Our target is a lipoyl-binding domain-containing protein from Fusobacterium.

Here is its sequence: MKDDMQNIEELMKILQEKKLTEILFETSDIKITIKADPIQENKPVENKSKKENKQIEKKVDENHKDILSEHVGRYRFIKPDGTPIVSIGQEIKAGEELGNVIAVGVSLPVVAKFSGKVEDIYVKDGDPVDYGKALIKVRIS

We start from this 79-residue minibinder: GEEDRSPVYIMVHPRDYPNLGLGVRFDARTGEPLLIERYRAPSARTDDPAELDRFLDAQERQGDIAVEMFDRLVRRRRQ

A model of the two together, with the target as the first chain:
Amino acid sequence: MKDDMQNIEELMKILQEKKLTEILFETSDIKITIKADPIQENKPVENKSKKENKQIEKKVDENHKDILSEHVGRYRFIKPDGTPIVSIGQEIKAGEELGNVIAVGVSLPVVAKFSGKVEDIYVKDGDPVDYGKALIKVRIS
Amino acid sequence: GEEDRSPVYIMVHPRDYPNLGLGVRFDARTGEPLLIERYRAPSARTDDPAELDRFLDAQERQGDIAVEMFDRLVRRRRQ
């Protein structure tokens, strides 16, 4: 009762202080959602195919696939001591961890979805990566 | 038990990036972030490094807010 009211009031303060449009707070006992009217965010339509970039090419080697990032963060594949977790020329197996994407203090593993030989690594250690960014080119075995 | 291990979930939508929500699951006992979930409008992705850096900065700020919410609403209540 009182605790719930205090939680809601504190969440409303945070929403204003941090300039948020929505907060969700959920525990095993309670779920609170607070939403403020957005400050006129007019993004009604998705920017359709503006970026279709005529997929120029297709010179795809049918026996290559890319391992993609599933998170937004910084991709680490070289340990602090300089030892690579994954290297060009390395044989990898499905399920193998190929480094991590670090975000918000969380280390999220990059996991090989298929087996093969690493042909190229498209990014440098520590580079920012977005969801779906191609990280590693693999020759499928 | 499951009660002792049930995570606390906090999600925030910042005003500057209203189509990019960040959800963080916390260990209810230690306050460590265990997992993040991200929501993003389909049209927002780009390979532009400067834009990606801005998204990473926003994501970190959202995470800091989530940690502060955990501290104020969960940790402080226990003293």

The site has two parts. Near the target's N-terminus, a helix lies beside a strand running from Thr21 to Glu26. The binder pairs its first strand with that strand and rests its helix against target Ile14, Leu20 and Phe25. Further along, the target offers a nonpolar surface around Val72, Val104 and Pro128, bordered by the charges of Arg74 and Asp130.

All the structures and outcomes here are computed, and none has been measured. We compare each variant with the parent, meaning the best design up to that point.

## Variant 1

After N19T+R38P+G63D, binding is predicted to deteriorate. In the parent, binder Arg38 touches target Val72 and forms a salt bridge with Asp130, while the other two positions only graze the target. The variant cannot be placed reliably. Proline, which lacks a backbone NH, may disrupt the binder's third strand, but we cannot separate the three changes.

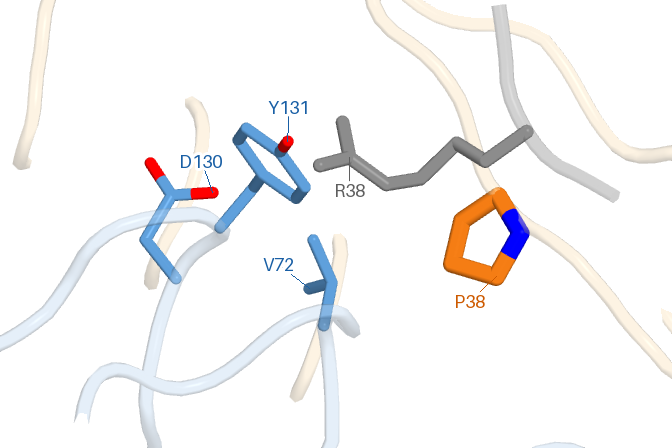
R38P, overlaid on the parent's pose near target Val72, Asp130 and Tyr131, with the old side chain gray, the new one orange and target residues blue. The close-ups each come from a single predicted structure, whose polar contacts are dashed; only those that persist from model to model count as bonds in the text.

## Variant 2

Swap in R45P and the design is expected to bind much like the parent, which we keep. Binder Arg45 reaches from a loop to pair with target Asp130, whereas proline makes no lasting contact. That particular salt bridge appears dispensable.

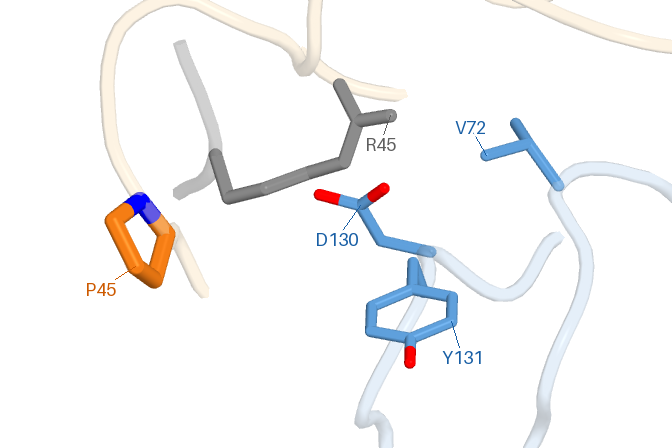
R45P near target Val72, Asp130 and Tyr131.

## Variant 3

In the R72P variant, predicted recognition of the target is poorer. Binder Arg72 lies against target Ile14 and bridges to Glu10 and Glu17. With proline, no dependable arrangement of the complex emerges. Losing the charge and distorting the binder's helix could both contribute.

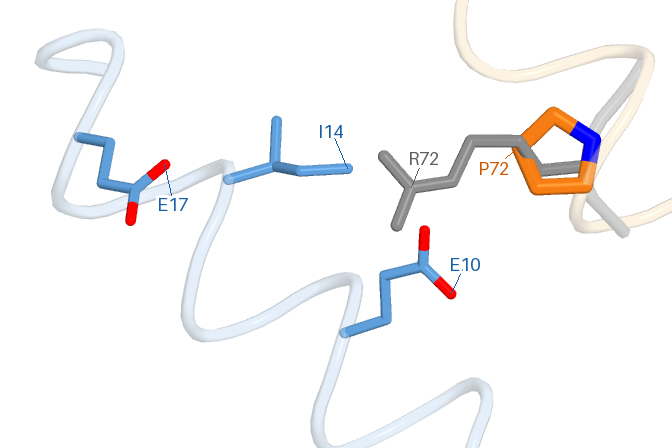
R72P facing target Glu10, Ile14 and Glu17.

## Variant 4

Next is I10M+S43N+T46E, probably a worse binder by prediction. Binder Ile10, on the first strand, rests on target Phe25, and the two loop positions make only glancing contact. The variant's placement is uncertain. A glutamate at binder position 46 might repel nearby target Asp130, though any of the changes could be responsible.

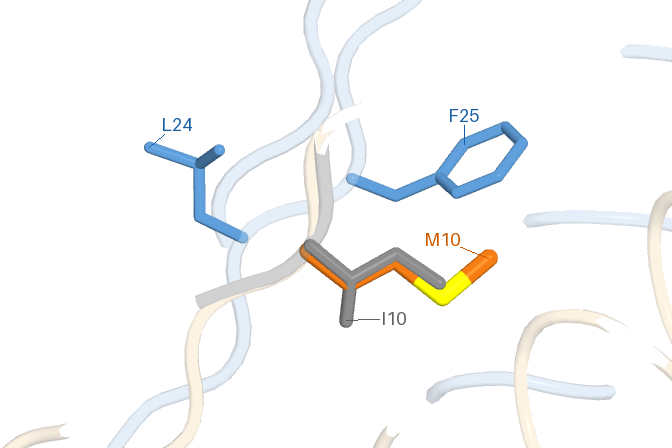
I10M beside target Leu24 and Phe25.

## Variant 5

The R45K+E60S+I65R variant loses predicted affinity. In the parent's helix, Glu60 hydrogen-bonds to the backbone of target Val104, and Ile65 sits against target Lys18 and Leu20. We have no trustworthy new contacts to compare. The loop change preserves its charge, but the new arginine may be unwelcome beside a lysine and a leucine, and serine may be too short for the hydrogen bond.

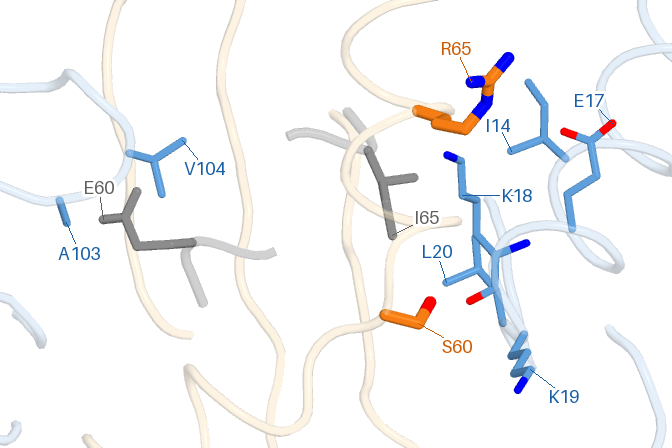
I65R and E60S, overlaid on the parent's pose near target Lys18, Leu20 and Val104.

## Variant 6

With R38T, the modelled association improves. On the binder's third strand, threonine keeps the contact with target Val72 and gives up the salt bridge to Asp130, while binder Gln59 gains contact with target Val104. Threonine's branched side chain favors strands, which may outweigh the lost charge pair. We carry R38T forward.

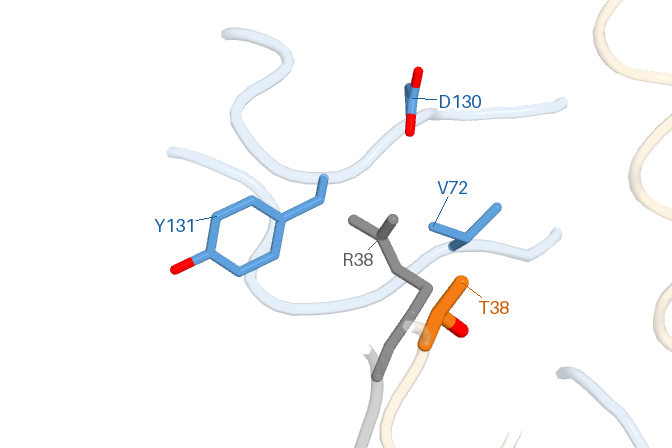
R38T near target Val72, Asp130 and Tyr131.

## Variant 7

Computed binding deteriorates after H13N+P42H+D47Q. Binder Asn13 preserves the strand pairing with target Thr21 and Glu22 and even adds a hydrogen bond to Glu22. Neither loop position holds the target steadily, before or after. Elsewhere, binder Thr38 leaves target Val72 and binder Glu60 loses its bond to target Val104, so the cost may be indirect.

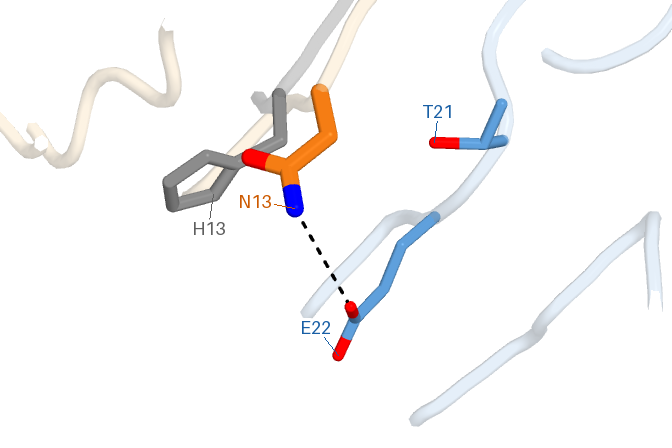
H13N beside target Thr21 and Glu22.

## Variant 8

Put in D53E and predicted binding ends up about level with the parent. This binder helix position keeps its salt bridge to target Arg74, and the longer glutamate also reaches Pro128, while binder Thr38 loses target Val72. Either acid seems to serve, and the parent stays.

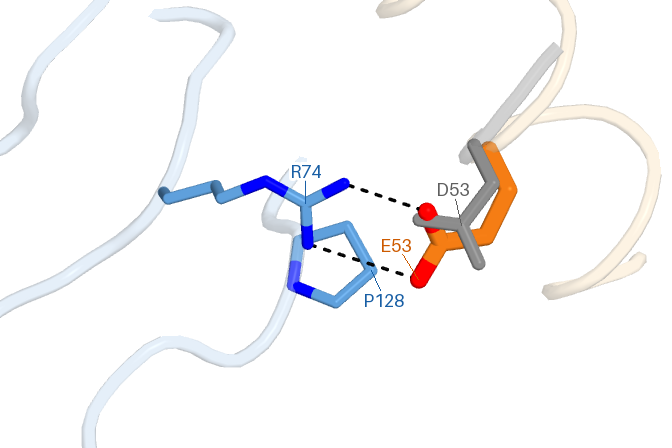
D53E with target Arg74 and Pro128.

## Variant 9

In R15S+T38L+R40K, modelled recognition is far poorer. The parent's loop residue Arg15 makes a backbone hydrogen bond with target Lys19 and touches Thr21. On the binder's third strand, Thr38 meets target Val72, and Arg40 pairs with target Asp130. The variant has no reliable fit, so the contacts cannot tell us which change hurts.

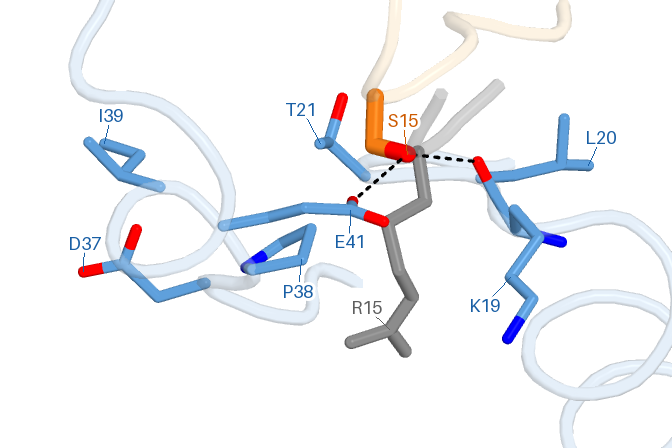
R15S near target Lys19, Leu20, Thr21 and Ile39.

## Variant 10

For Y9V+R40K+R77L, the prediction is probably weaker binding. Binder Val9 retains tyrosine's contacts with target Leu24 and Glu26, and binder Lys40 still pairs with target Asp130. At binder position 77, however, leucine gives up arginine's hydrogen bond to target Asn7 and salt bridge to Glu10. That polar loss at the helix end is a plausible cause, although it is not tested alone.

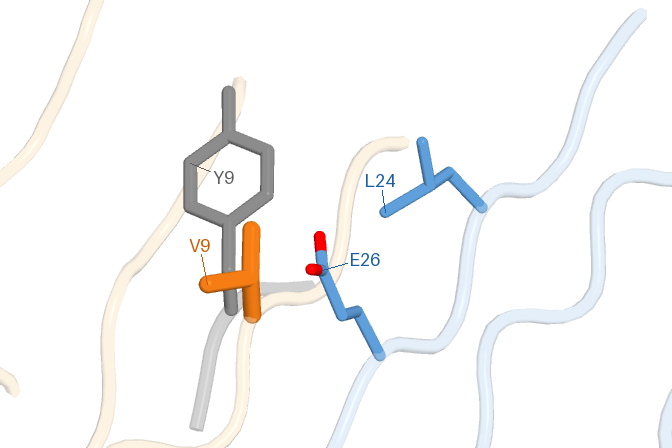
Y9V alongside target Leu24 and Glu26.

## Variant 11

The H13R variant gains predicted affinity. Binder Arg13 keeps histidine's backbone hydrogen bonds with target Thr21 and Glu22 and adds a salt bridge to Glu22. Histidine is mostly uncharged at neutral pH, so a full positive charge probably reinforces the strand pairing. Binder Arg45 and Thr46 also gain contacts with target Asp130, while binder Thr38 loses target Val72. H13R joins R38T in the parent.

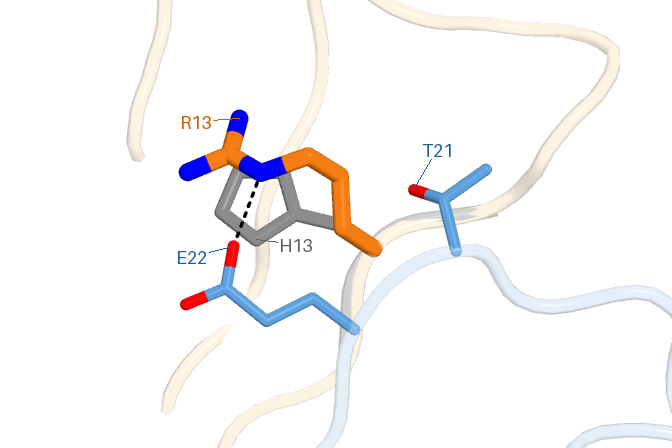
H13R beside target Thr21 and Glu22.

## Variant 12

With I10Y, the computed association seems to deteriorate. Tyrosine still touches target Phe25, and binder Tyr9 gains contact with target Glu26. But binder Val74 comes off that phenylalanine, and binder Glu60 loses its bond to target Val104. The larger ring may crowd the place where the binder's strand and helix meet.

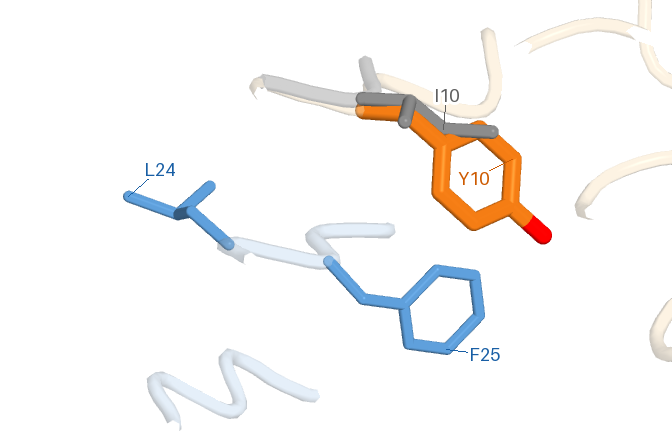
I10Y beside target Leu24 and Phe25.

## Variant 13

Binding after L73A is predicted to weaken. From the binder's helix, Leu73 nestles among target Asn7, Glu10, Leu11 and Phe25. Alanine reaches only Phe25, and binder Arg77 loses its hydrogen bond to target Asn7. The small side chain presumably leaves a gap against the target's helix.

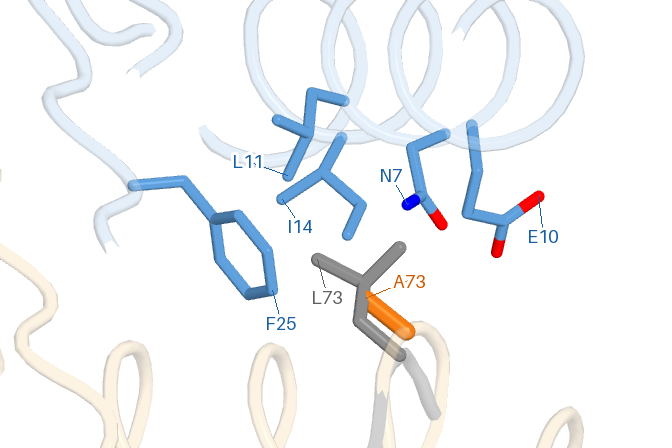
L73A among target Asn7, Glu10, Leu11 and Phe25.

## Variant 14

Swap in R40E and we get a weaker predicted binder. Binder Arg40 forms a salt bridge with target Asp130, while glutamate finds no stable partner. Binder Arg45 and Thr46 also lose that aspartate, suggesting that like charges push this region away. A new bridge from binder Glu60 to target Arg74 apparently does not compensate.

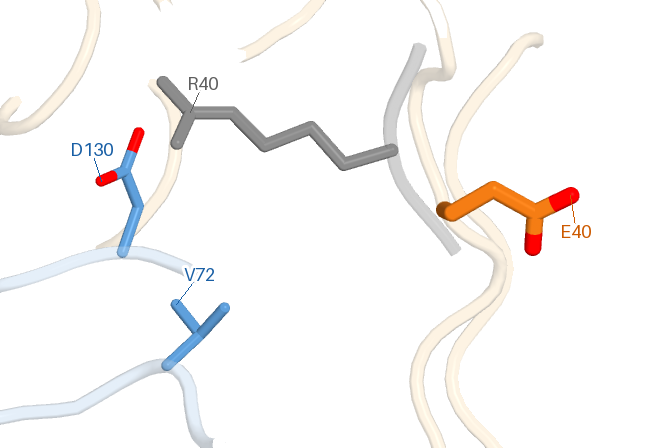
R40E near target Val72 and Asp130.

## Variant 15

In D47Q+L52R+L73W, predicted recognition is much poorer. Binder Leu52 lies against target Pro128, Val129 and Asp130, but arginine merely brushes Pro128. Binder Trp73 touches target Phe25 and Thr27 and abandons leucine's contacts with the target's helix. The loop position has little contact to lose. The whole binder shifts, perhaps because both parts of the site are disturbed together.

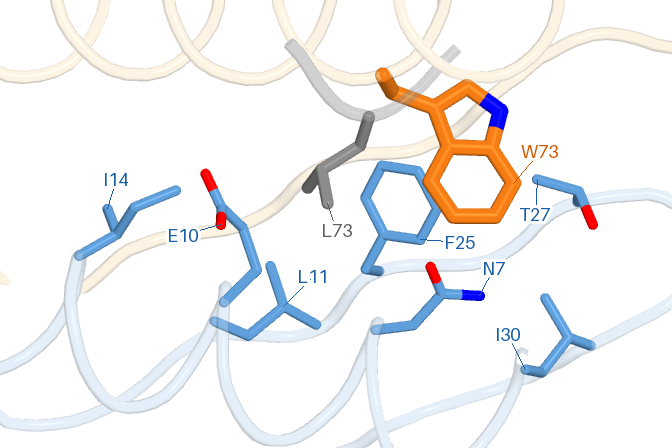
L73W among target Asn7, Leu11, Phe25 and Thr27.

## Variant 16

Now take P14L+F55L+G63F, predicted to be a far better binder. In the binder's helix, Phe63 settles against target Val104, which glycine hardly reached, while Leu55 has less contact with target Val72 than phenylalanine had. Binder Leu14, like the proline before it, only skims the target around Leu20.

Elsewhere, binder Thr38 gains a hydrogen bond to target His71 and contact with Tyr131, and binder Leu22 leaves target Val104. Covering that valine with an aromatic ring is an attractive explanation, but the credit belongs to the set. All three changes go forward.

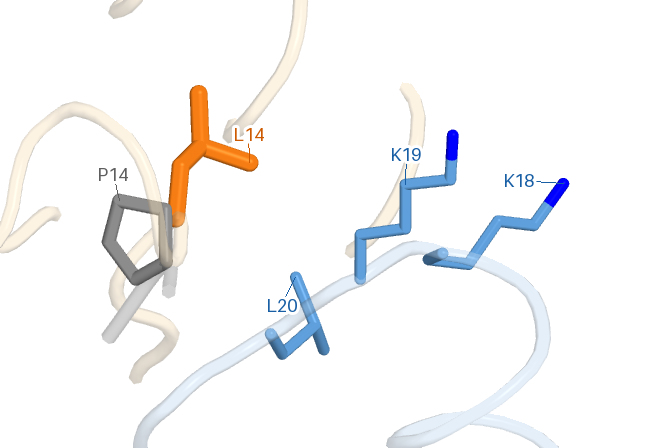
P14L near target Lys18, Lys19 and Leu20.

## Variant 17

The I36V variant keeps its predicted affinity. On the binder's third strand, the shorter valine loses target Val104 but retains Val106 and Leu108, which seems sufficient. The bond from binder Thr38 to target His71 also disappears without evident cost. The parent keeps isoleucine.

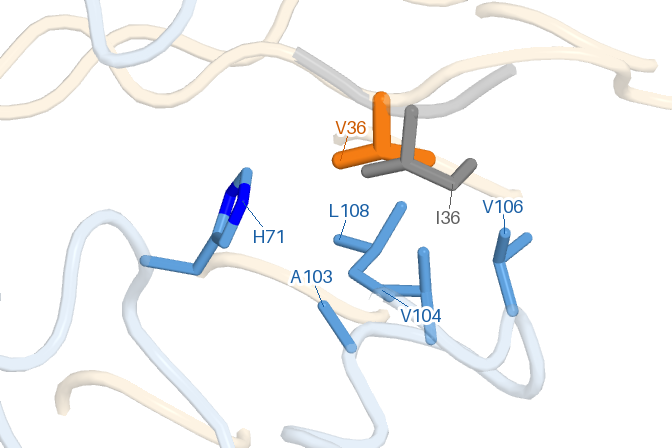
I36V facing target Val104, Val106 and Leu108.

## Variant 18

With R40M, the modelled association deteriorates sharply. Methionine touches target Asp130 and Tyr131 but cannot make arginine's salt bridge, and binder Thr38 loses target His71 and Tyr131. Together with R40E, this suggests that the position needs a positive charge as well as a long side chain.

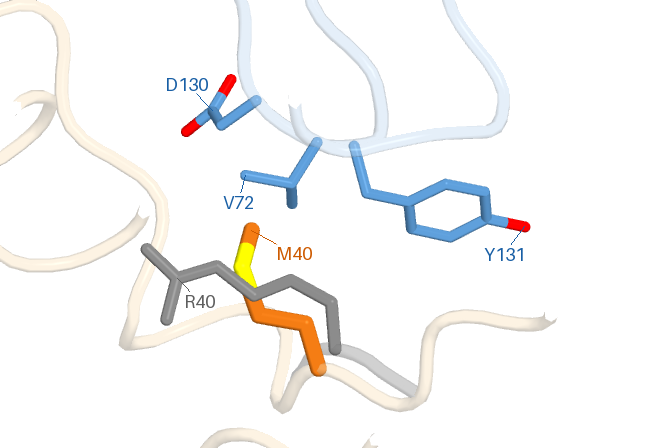
R40M near target Val72, Asp130 and Tyr131.

## Variant 19

After L52N, predicted binding falls steeply. Binder Leu52 spans target Pro128, Val129 and Asp130, whereas asparagine keeps only Pro128. Binder Leu55 gains contact with target Asp130, but binder Thr38 loses its bond to target His71. A polar amide probably makes a poor substitute for leucine's nonpolar bulk on this face of the helix.

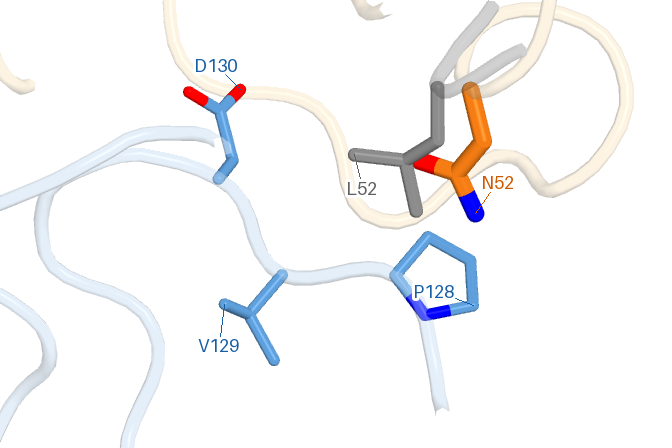
L52N against target Pro128, Val129 and Asp130.

## What this target wants

The best design overall is variant 16, which carries H13R+P14L+R38T+F55L+G63F and is predicted to bind far better than the start.

Its sequence is: GEEDRSPVYIMVRLRDYPNLGLGVRFDARTGEPLLIETYRAPSARTDDPAELDRLLDAQERQFDIAVEMFDRLVRRRRQ

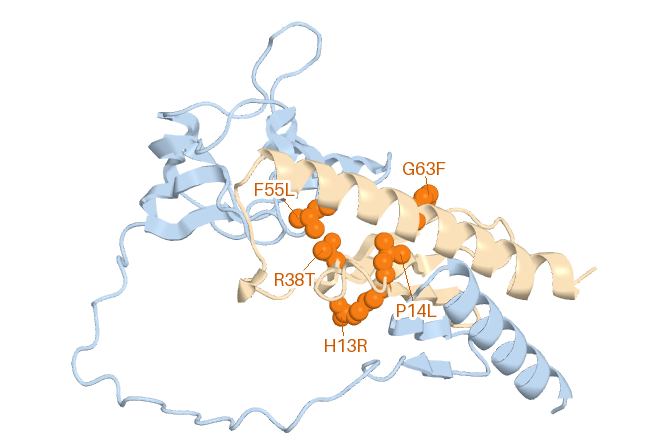
The whole final complex, with the target pale blue, the binder pale orange and side chains that differ from the start as orange spheres.

The predictions favor a binder that holds both parts of the site. At the N-terminal part, that means backbone pairing along the target's strand, with binder Arg13 opposite target Glu22. It also means medium-sized nonpolar side chains, binder Ile10 and Leu73, around target Phe25, and binder Arg72 facing the acids of the target's helix.

At the other part, they favor a positive charge at binder position 40 for target Asp130, leucine at binder position 52 against target Pro128 and Val129, and threonine at binder position 38. Binder Phe63 over target Val104 is favored in company with binder Leu14 and Leu55. There is some freedom at binder positions 36, 45 and 53.

In the binder, the predictions argue against proline at helix position 72, tyrosine at 10, shrinking Leu73, making Leu52 polar, and removing or reversing the charge of Arg40.